# Minibinder design review: an Amycolatopsis PABC domain

The target was a PABC domain-containing protein from Amycolatopsis.

Target sequence: MIARMPDDRENVSAAALAELTPEQRKARLGLALLPLVQKHQPILAVHVTKRLLELDDDEVLALLENDSRLERKIDEATTELAHRQVERDAALRPEATGP

Starting binder: SRRRRMIRRLIKKVMRNRPFMRTFRLMNRYQAAKANPGASDAEIRRLEQEALDAFSPFLKVPDEELAEAAAQ

This is the structural model for those sequences.
Amino acid sequence: MIARMPDDRENVSAAALAELTPEQRKARLGLALLPLVQKHQPILAVHVTKRLLELDDDEVLALLENDSRLERKIDEATTELAHRQVERDAALRPEATGP
Amino acid sequence: SRRRRMIRRLIKKVMRNRPFMRTFRLMNRYQAAKANPGASDAEIRRLEQEALDAFSPFLKVPDEELAEAAAQ
């Protein structure tokens, strides 16, 4: 193939990931996810990716290979993040109706 | 819709986060270098490492701190 990229699974394979700390492993998976997430959520891509990385590593690997499944997960994560932000905004104000 | 308004509010907060915007620019630079035929392999690897170093701390930050820092 003319422009065949290296196998992403080999870069984030179970053997390669086993040598990393959990944080390093998630960071590598996140960097692989990020350009794919940006196609669907340009501004929230980092936050959505962070939320998606809470899934098991096997599930994240599956998302890297299935754009339709990824798009659905991005929608779910975006809605969740927006909901949590509304809840945090309400919690940060001592009174919702005024001073 | 209400969902769309909530998402827009979140986007506004995220775009005002100075540490996030710096990380966002580094990641965009890495992606641009990968797409640039003139970029050397060494430069792409350096930008990848910079993106990893900038992105890794975000994974440890609670969601509330990411959004709250944007309020500054």

All structures and effects on binding described here came from computational prediction rather than measurement.

## The binder's N-terminus and the surface around target Lys50

The first design, R2K, left predicted binding essentially unchanged. Neither arginine nor lysine at this position in binder helix 1 made steady contact with the target, and the starting sequence remained the running best.

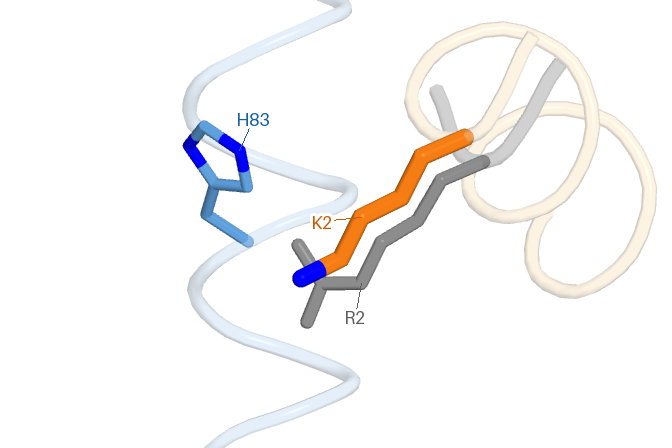
R2K near target His83, with the old side chain in gray, the new one in orange and target residues in blue. Dashes in these pictures mark polar contacts in a single prediction; the text goes by what most predictions agree on, which may be fewer bonds.

F55Y/D63N/E64D was predicted to be neutral. In binder helix 3, Tyr55 kept target Gly30 and Val46 but exchanged Ala27 and Leu53 for Leu34. In helix 4, Asn63 rested against target Lys50 without the aspartate's salt bridges to Lys50 and Arg84, while the shorter Asp64 hardly reached target Arg88. None of the mutations was kept.

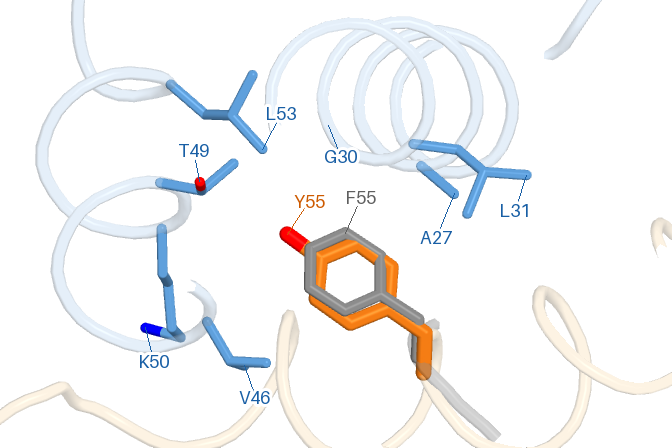
F55Y among target Ala27, Gly30, Val46 and Leu53.

With Q31M/D63Y, computed binding stayed level, and the pair was set aside. Met31 in binder helix 2 lay against target Pro35, as glutamine had. Tyr63 traded the salt bridges for packing against target Lys50 and Leu81, and binder Phe58 gained contact with target His47 and Lys50.

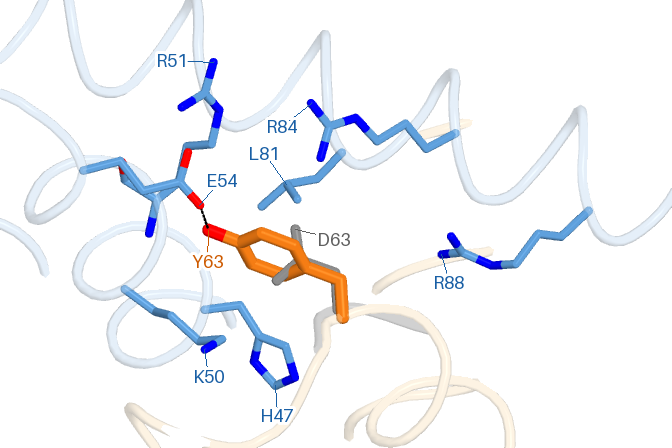
D63Y with target Lys50, Arg51, Glu54, Leu81 and Arg84.

D63Y alone also left predicted affinity about the same and was not kept. The ring lay against target His47, Lys50 and Leu81, and binder Leu59 gained a backbone hydrogen bond to target Lys50. These contacts may have compensated for the lost charge pairing.

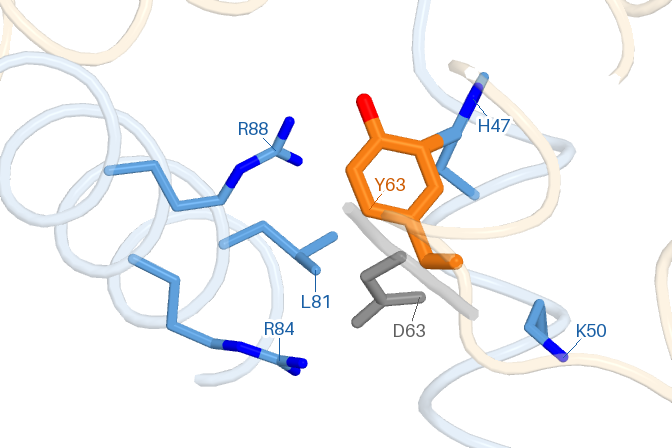
D63Y beside target His47, Lys50 and Leu81.

## Helix 1 at target Ile43 and Leu44, and helix 2 at target Pro35

I11E greatly improved predicted binding and became the running best. In binder helix 1, glutamate preserved the isoleucine's contacts with target Ile43 and Leu44 and added a hydrogen bond to Gln41. Binder Phe24 also gained target Leu34, Ala45 and Val46, although Phe55 and Leu59 lost some packing. Position 11 may suit a side chain whose carbon stem covers the hydrophobic pair while its charged tip stays near water.

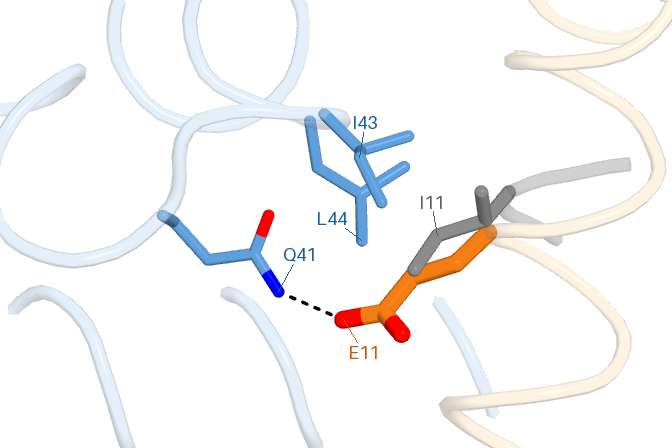
I11E beside target Gln41, Ile43 and Leu44.

On that background, I7V/L10R sent computed binding sharply down. Binder Ile7 had touched target Thr78 and Ala82, and Leu10 had sat against target Leu44, Leu81 and Gln85. Neither replacement held a steady contact, and binder Arg3 and Met6 lost contacts too. Shortening one hydrophobic side chain and putting a charge on the other probably loosened this end of helix 1.

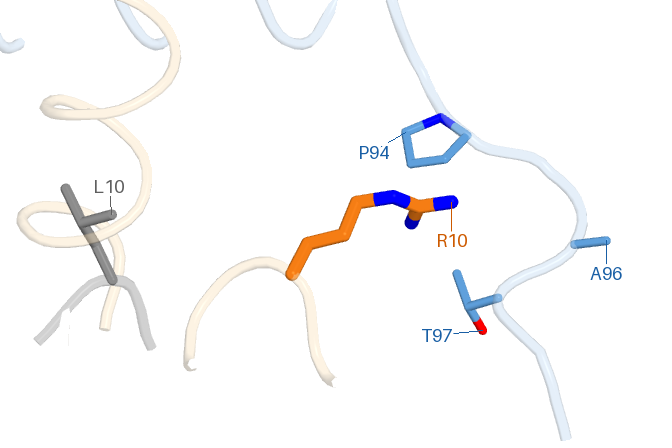
L10R with target Pro94, Ala96 and Thr97, the old binder overlaid on the new pose.

M15A/A69E made no appreciable difference to predicted binding and was not retained. Binder Ala15 only grazed target Ile43, which methionine had covered, and loop position 69 had no stable contact in either form. The salt bridge from binder Asp63 to target Arg84 also disappeared, so neither it nor the methionine seemed essential.

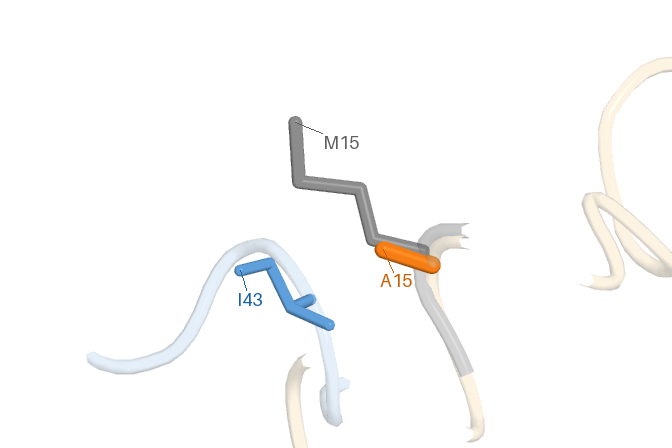
M15A next to target Ile43.

Q31I/V61W lowered predicted affinity. Binder Ile31 still met target Pro35, and Trp61 in the loop kept the backbone hydrogen bond to target Lys50 without gaining a partner for its ring. Elsewhere, binder Phe24 lost target Leu34 and Gln38 while Asn28 and Phe55 gained contacts, a mixed picture that did not explain the decline.

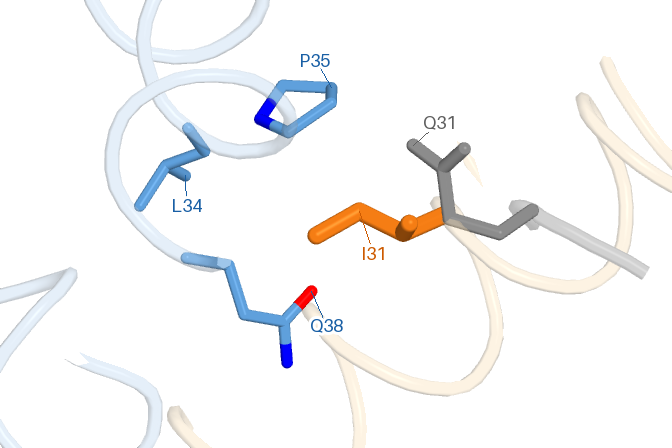
Q31I with target Leu34, Pro35 and Gln38, the old binder overlaid on the new pose.

E11Y/A51V was predicted to be strongly deleterious. Binder Tyr11 retained the hydrogen bond to target Gln41 and the packing against Ile43 and Leu44, and Val51 in helix 3 touched target Leu31 as alanine had. Binder Phe24 again lost target Leu34 and Gln38. Added bulk may have shifted the helices, but neither mutation was tested alone.

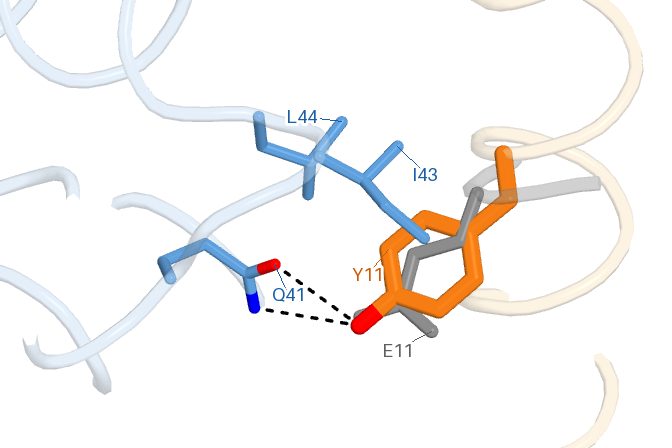
E11Y against target Gln41, Ile43 and Leu44.

With R2N/M6P, the modelled interface improved, and both mutations joined I11E in the running best. Binder position 2 still had no steady partner. Pro6 sat against target Gln85 and Val86, where methionine had met His83 and Val86, and binder Ile7 gained target Leu44 and Leu81. Proline is often tolerated near the start of a helix and may have reseated this one. The gain came despite losing the links from binder Glu11 to target Gln41 and from binder Lys13 to target Asp89.

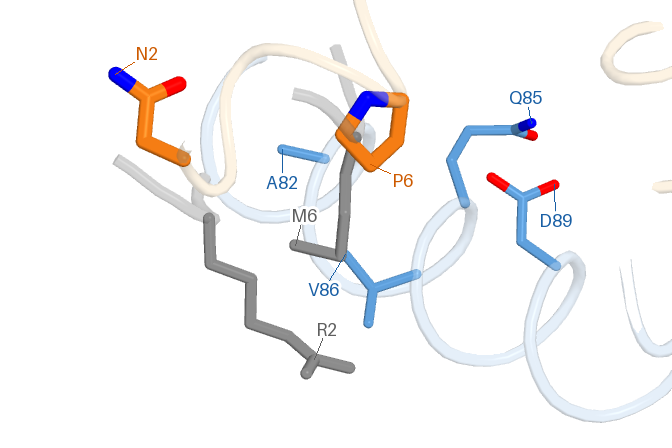
R2N/M6P with target Ala82, Gln85, Val86 and Asp89, the old binder overlaid on the new pose.

## The hydrophobic patches around target Leu31 and Leu44

M27R/S56D reduced predicted binding severely. Met27 in binder helix 2 had covered target Leu31, Leu34 and Pro35, and arginine lost Leu34. Asp56, like serine, only brushed target Ala27, while binder Leu59 lost target Lys26. A charge on the hydrophobic patch was a plausible cause, though the aspartate may have contributed.

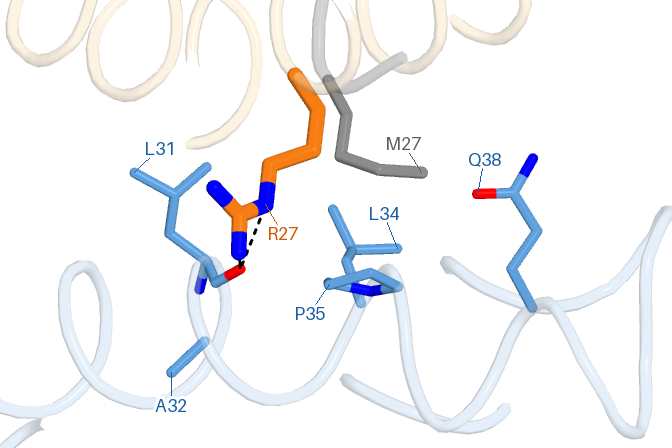
M27R facing target Leu31, Leu34, Pro35 and Gln38.

For L10F/L59M, predicted affinity was much lower. Binder Phe10 kept target Leu44 and Gln85 and added His47, while Met59 in helix 3 kept target Lys26, Ala27 and Leu53. The contacts offered no clear explanation, although one or both leucines may simply have had a better shape for their sites.

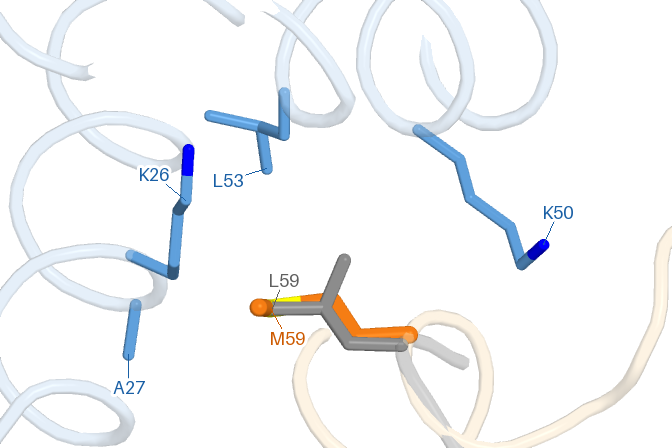
L59M among target Lys26, Ala27, Lys50 and Leu53.

I7V/Q31H/P62S made the modelled interface deteriorate markedly. Binder Val7 touched target Thr78 and Ala82, giving up the isoleucine's Leu44 and Leu81. His31 added a hydrogen bond to the backbone of target Leu31, and loop position 62 stayed at the fringe of target Lys50. Binder Met27 also lost target Pro35. Both designs containing I7V fared badly, suggesting that isoleucine's extra carbon mattered, though neither isolated it.

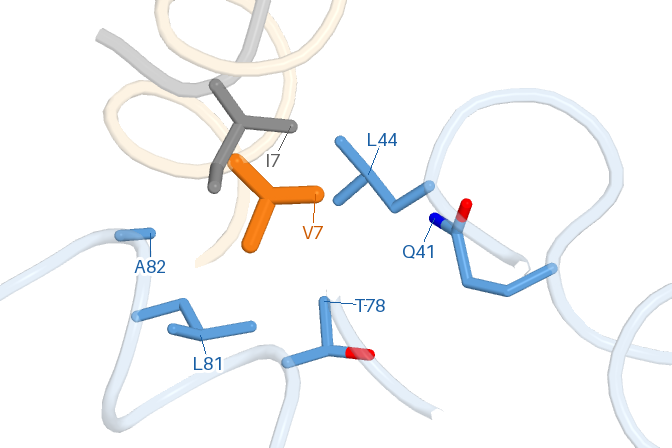
I7V near target Leu44, Thr78, Leu81 and Ala82.

E11R/Y30W/S56A was predicted to be beneficial, and all three mutations entered the running best. Their partners did not change: binder Arg11 lay on target Ile43 and Leu44, Trp30 on target Leu31, and Ala56 just reached target Ala27. Binder Pro6, Met27 and Phe55 gained target Asp89, Gln38 and Leu31, respectively. A larger ring or alanine's preference for helices could have helped, and the tolerated charge reversal suggested that position 11 did not require an acid.

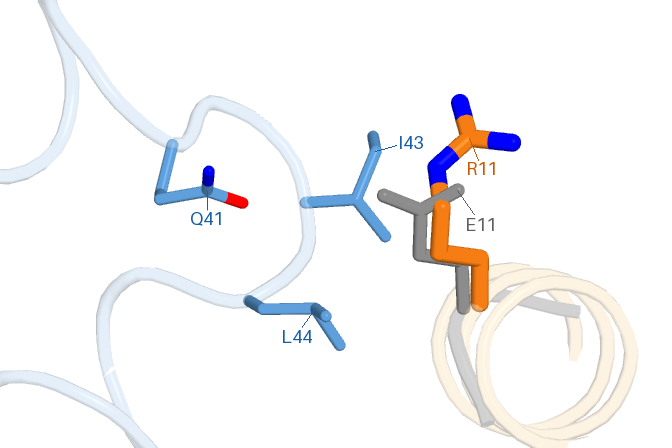
E11R beside target Gln41, Ile43 and Leu44.

## Helix 3 at target Arg28 and Val46

E48Q left computed binding about where it was and was not adopted. Binder Gln48 gave up the salt bridge to target Arg28 and only skimmed Glu10 and Leu31. A new salt bridge between binder Lys34 and target Glu10 may have offset the loss.

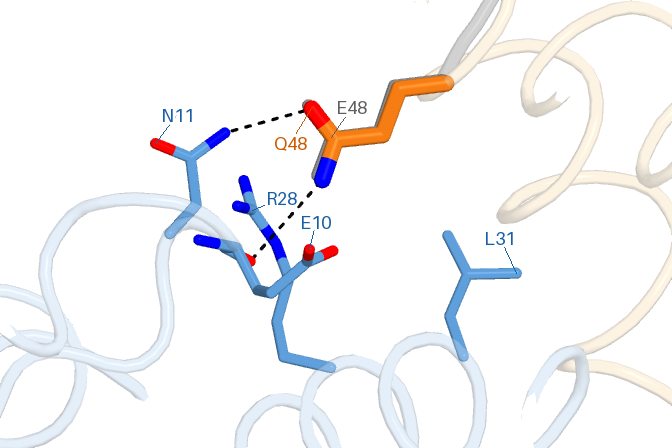
E48Q with target Glu10, Asn11, Arg28 and Leu31.

With E48N/F58Q, computed binding went down steeply. Binder Asn48 replaced the salt bridge with hydrogen bonds to target Asn11 and Arg28. Gln58 scarcely reached target Val46, against which phenylalanine had packed, and binder Phe55 lost target Thr49. Since E48Q had shed the same salt bridge without cost, removing the aromatic ring was the likelier cause.

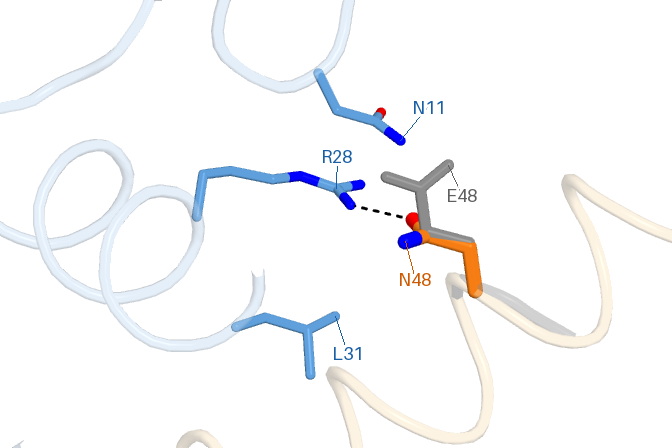
E48N near target Asn11, Arg28 and Leu31.

## The loop, helix 4 and the charged rim

N28T/V61Q/A67T gave a far lower predicted affinity. Binder Thr28 gained a hydrogen bond to target Gln38, and Gln61 kept the backbone bond to target Lys50. In helix 4, Thr67 made only glancing contacts where alanine had rested on target Arg88. Binder Pro6 and Ile7 also lost partners, so the larger, branched residue at 67 may have disturbed nearby helix 1.

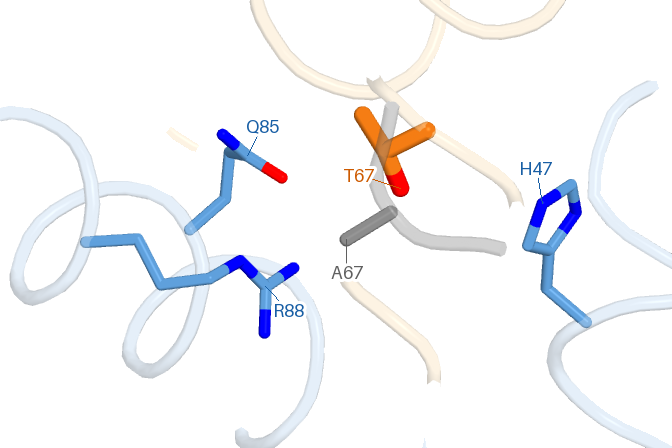
A67T beside target His47, Gln85 and Arg88.

L66P was predicted to be highly deleterious. Binder Leu66 had packed against target His47 and Lys50 and made a backbone hydrogen bond to His47, and proline held none of these. Lacking an amide hydrogen and leucine's reach, it probably distorted helix 4 as well as emptying the site. New contacts from binder Arg3 to target Asp75 and Thr78 did not compensate.

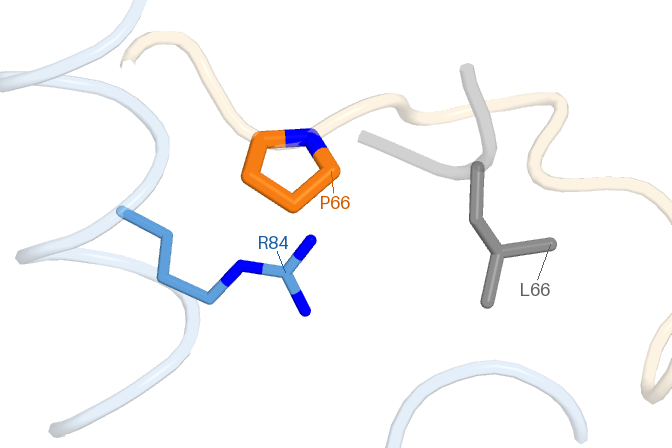
L66P with target Arg84, the old binder overlaid on the new pose.

R9K/K60Y reduced predicted binding. In binder helix 1, Lys9 failed to keep the arginine's salt bridge to target Asp89, perhaps because lysine is shorter. In helix 3, Tyr60 lay against target Glu23 but could not pair with its charge as lysine had. Either lost bridge could have accounted for the decline.

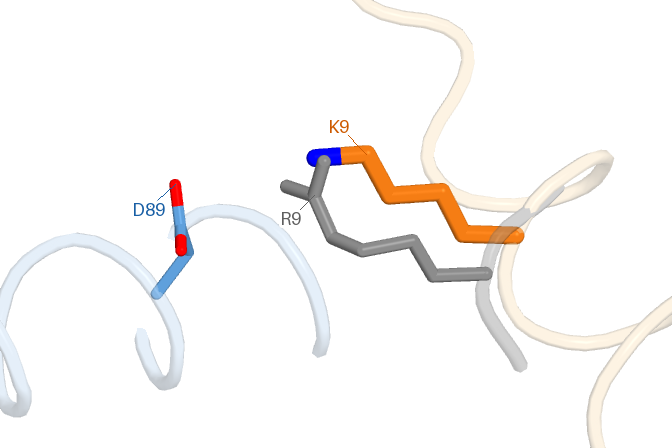
R9K opposite target Asp89.

## The interface as a whole

The best design overall came from the E11R/Y30W/S56A step and differed from the start by R2N/M6P/I11R/Y30W/S56A. Its predicted binding was greatly improved over the starting binder's, and its interface was modelled with confidence.

Final binder: SNRRRPIRRLRKKVMRNRPFMRTFRLMNRWQAAKANPGASDAEIRRLEQEALDAFAPFLKVPDEELAEAAAQ

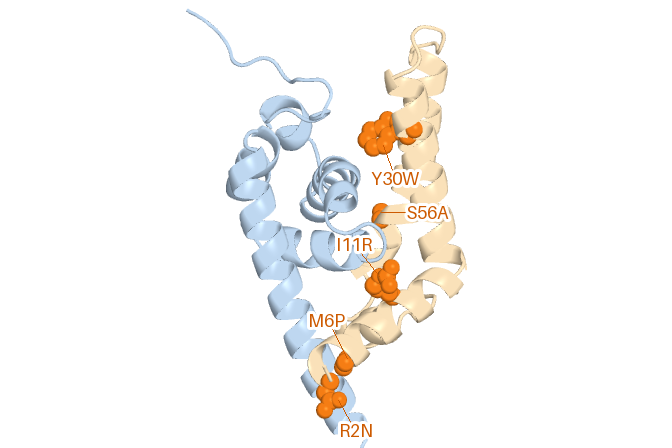
The final complex, with the target in pale blue, the binder in pale orange and side chains that differ from the start as orange spheres.

On binder helix 1, the predictions favored aliphatic Ile7 and Leu10 against the target surface formed by Leu44, Leu81 and Gln85, with Pro6 beside target Val86. Position 11 did best with a flexible, charged side chain across target Ile43 and Leu44. Glutamate there gave the only gain traced to a single mutation, and arginine served in combination.

On helices 2 and 3, they favored hydrophobic cover: binder Met27, Trp30, Ala51, Leu52 and Phe55 around target Leu31 and Leu34, binder Phe20, Phe24 and Phe58 around target Val46, and binder Leu59 against target Leu53. Binder Leu66 and the backbone of position 61 held target His47 and Lys50, with small Ala67 against target Arg88. At the rim, the preferred design paired binder Arg9 and Lys60 with target Asp89 and Glu23, whereas the charges at binder positions 48 and 63 were replaceable.

The clearest thing to avoid was proline at binder position 66. With less certainty, because the mutations came in groups, the predictions also disfavored shortening Ile7, putting a charge at 10 or 27, making 58 polar, and adding rings or branching at 10, 11, 51 or 67. Preserving the hydrophobic fit generally counted for more than adding a hydrogen bond.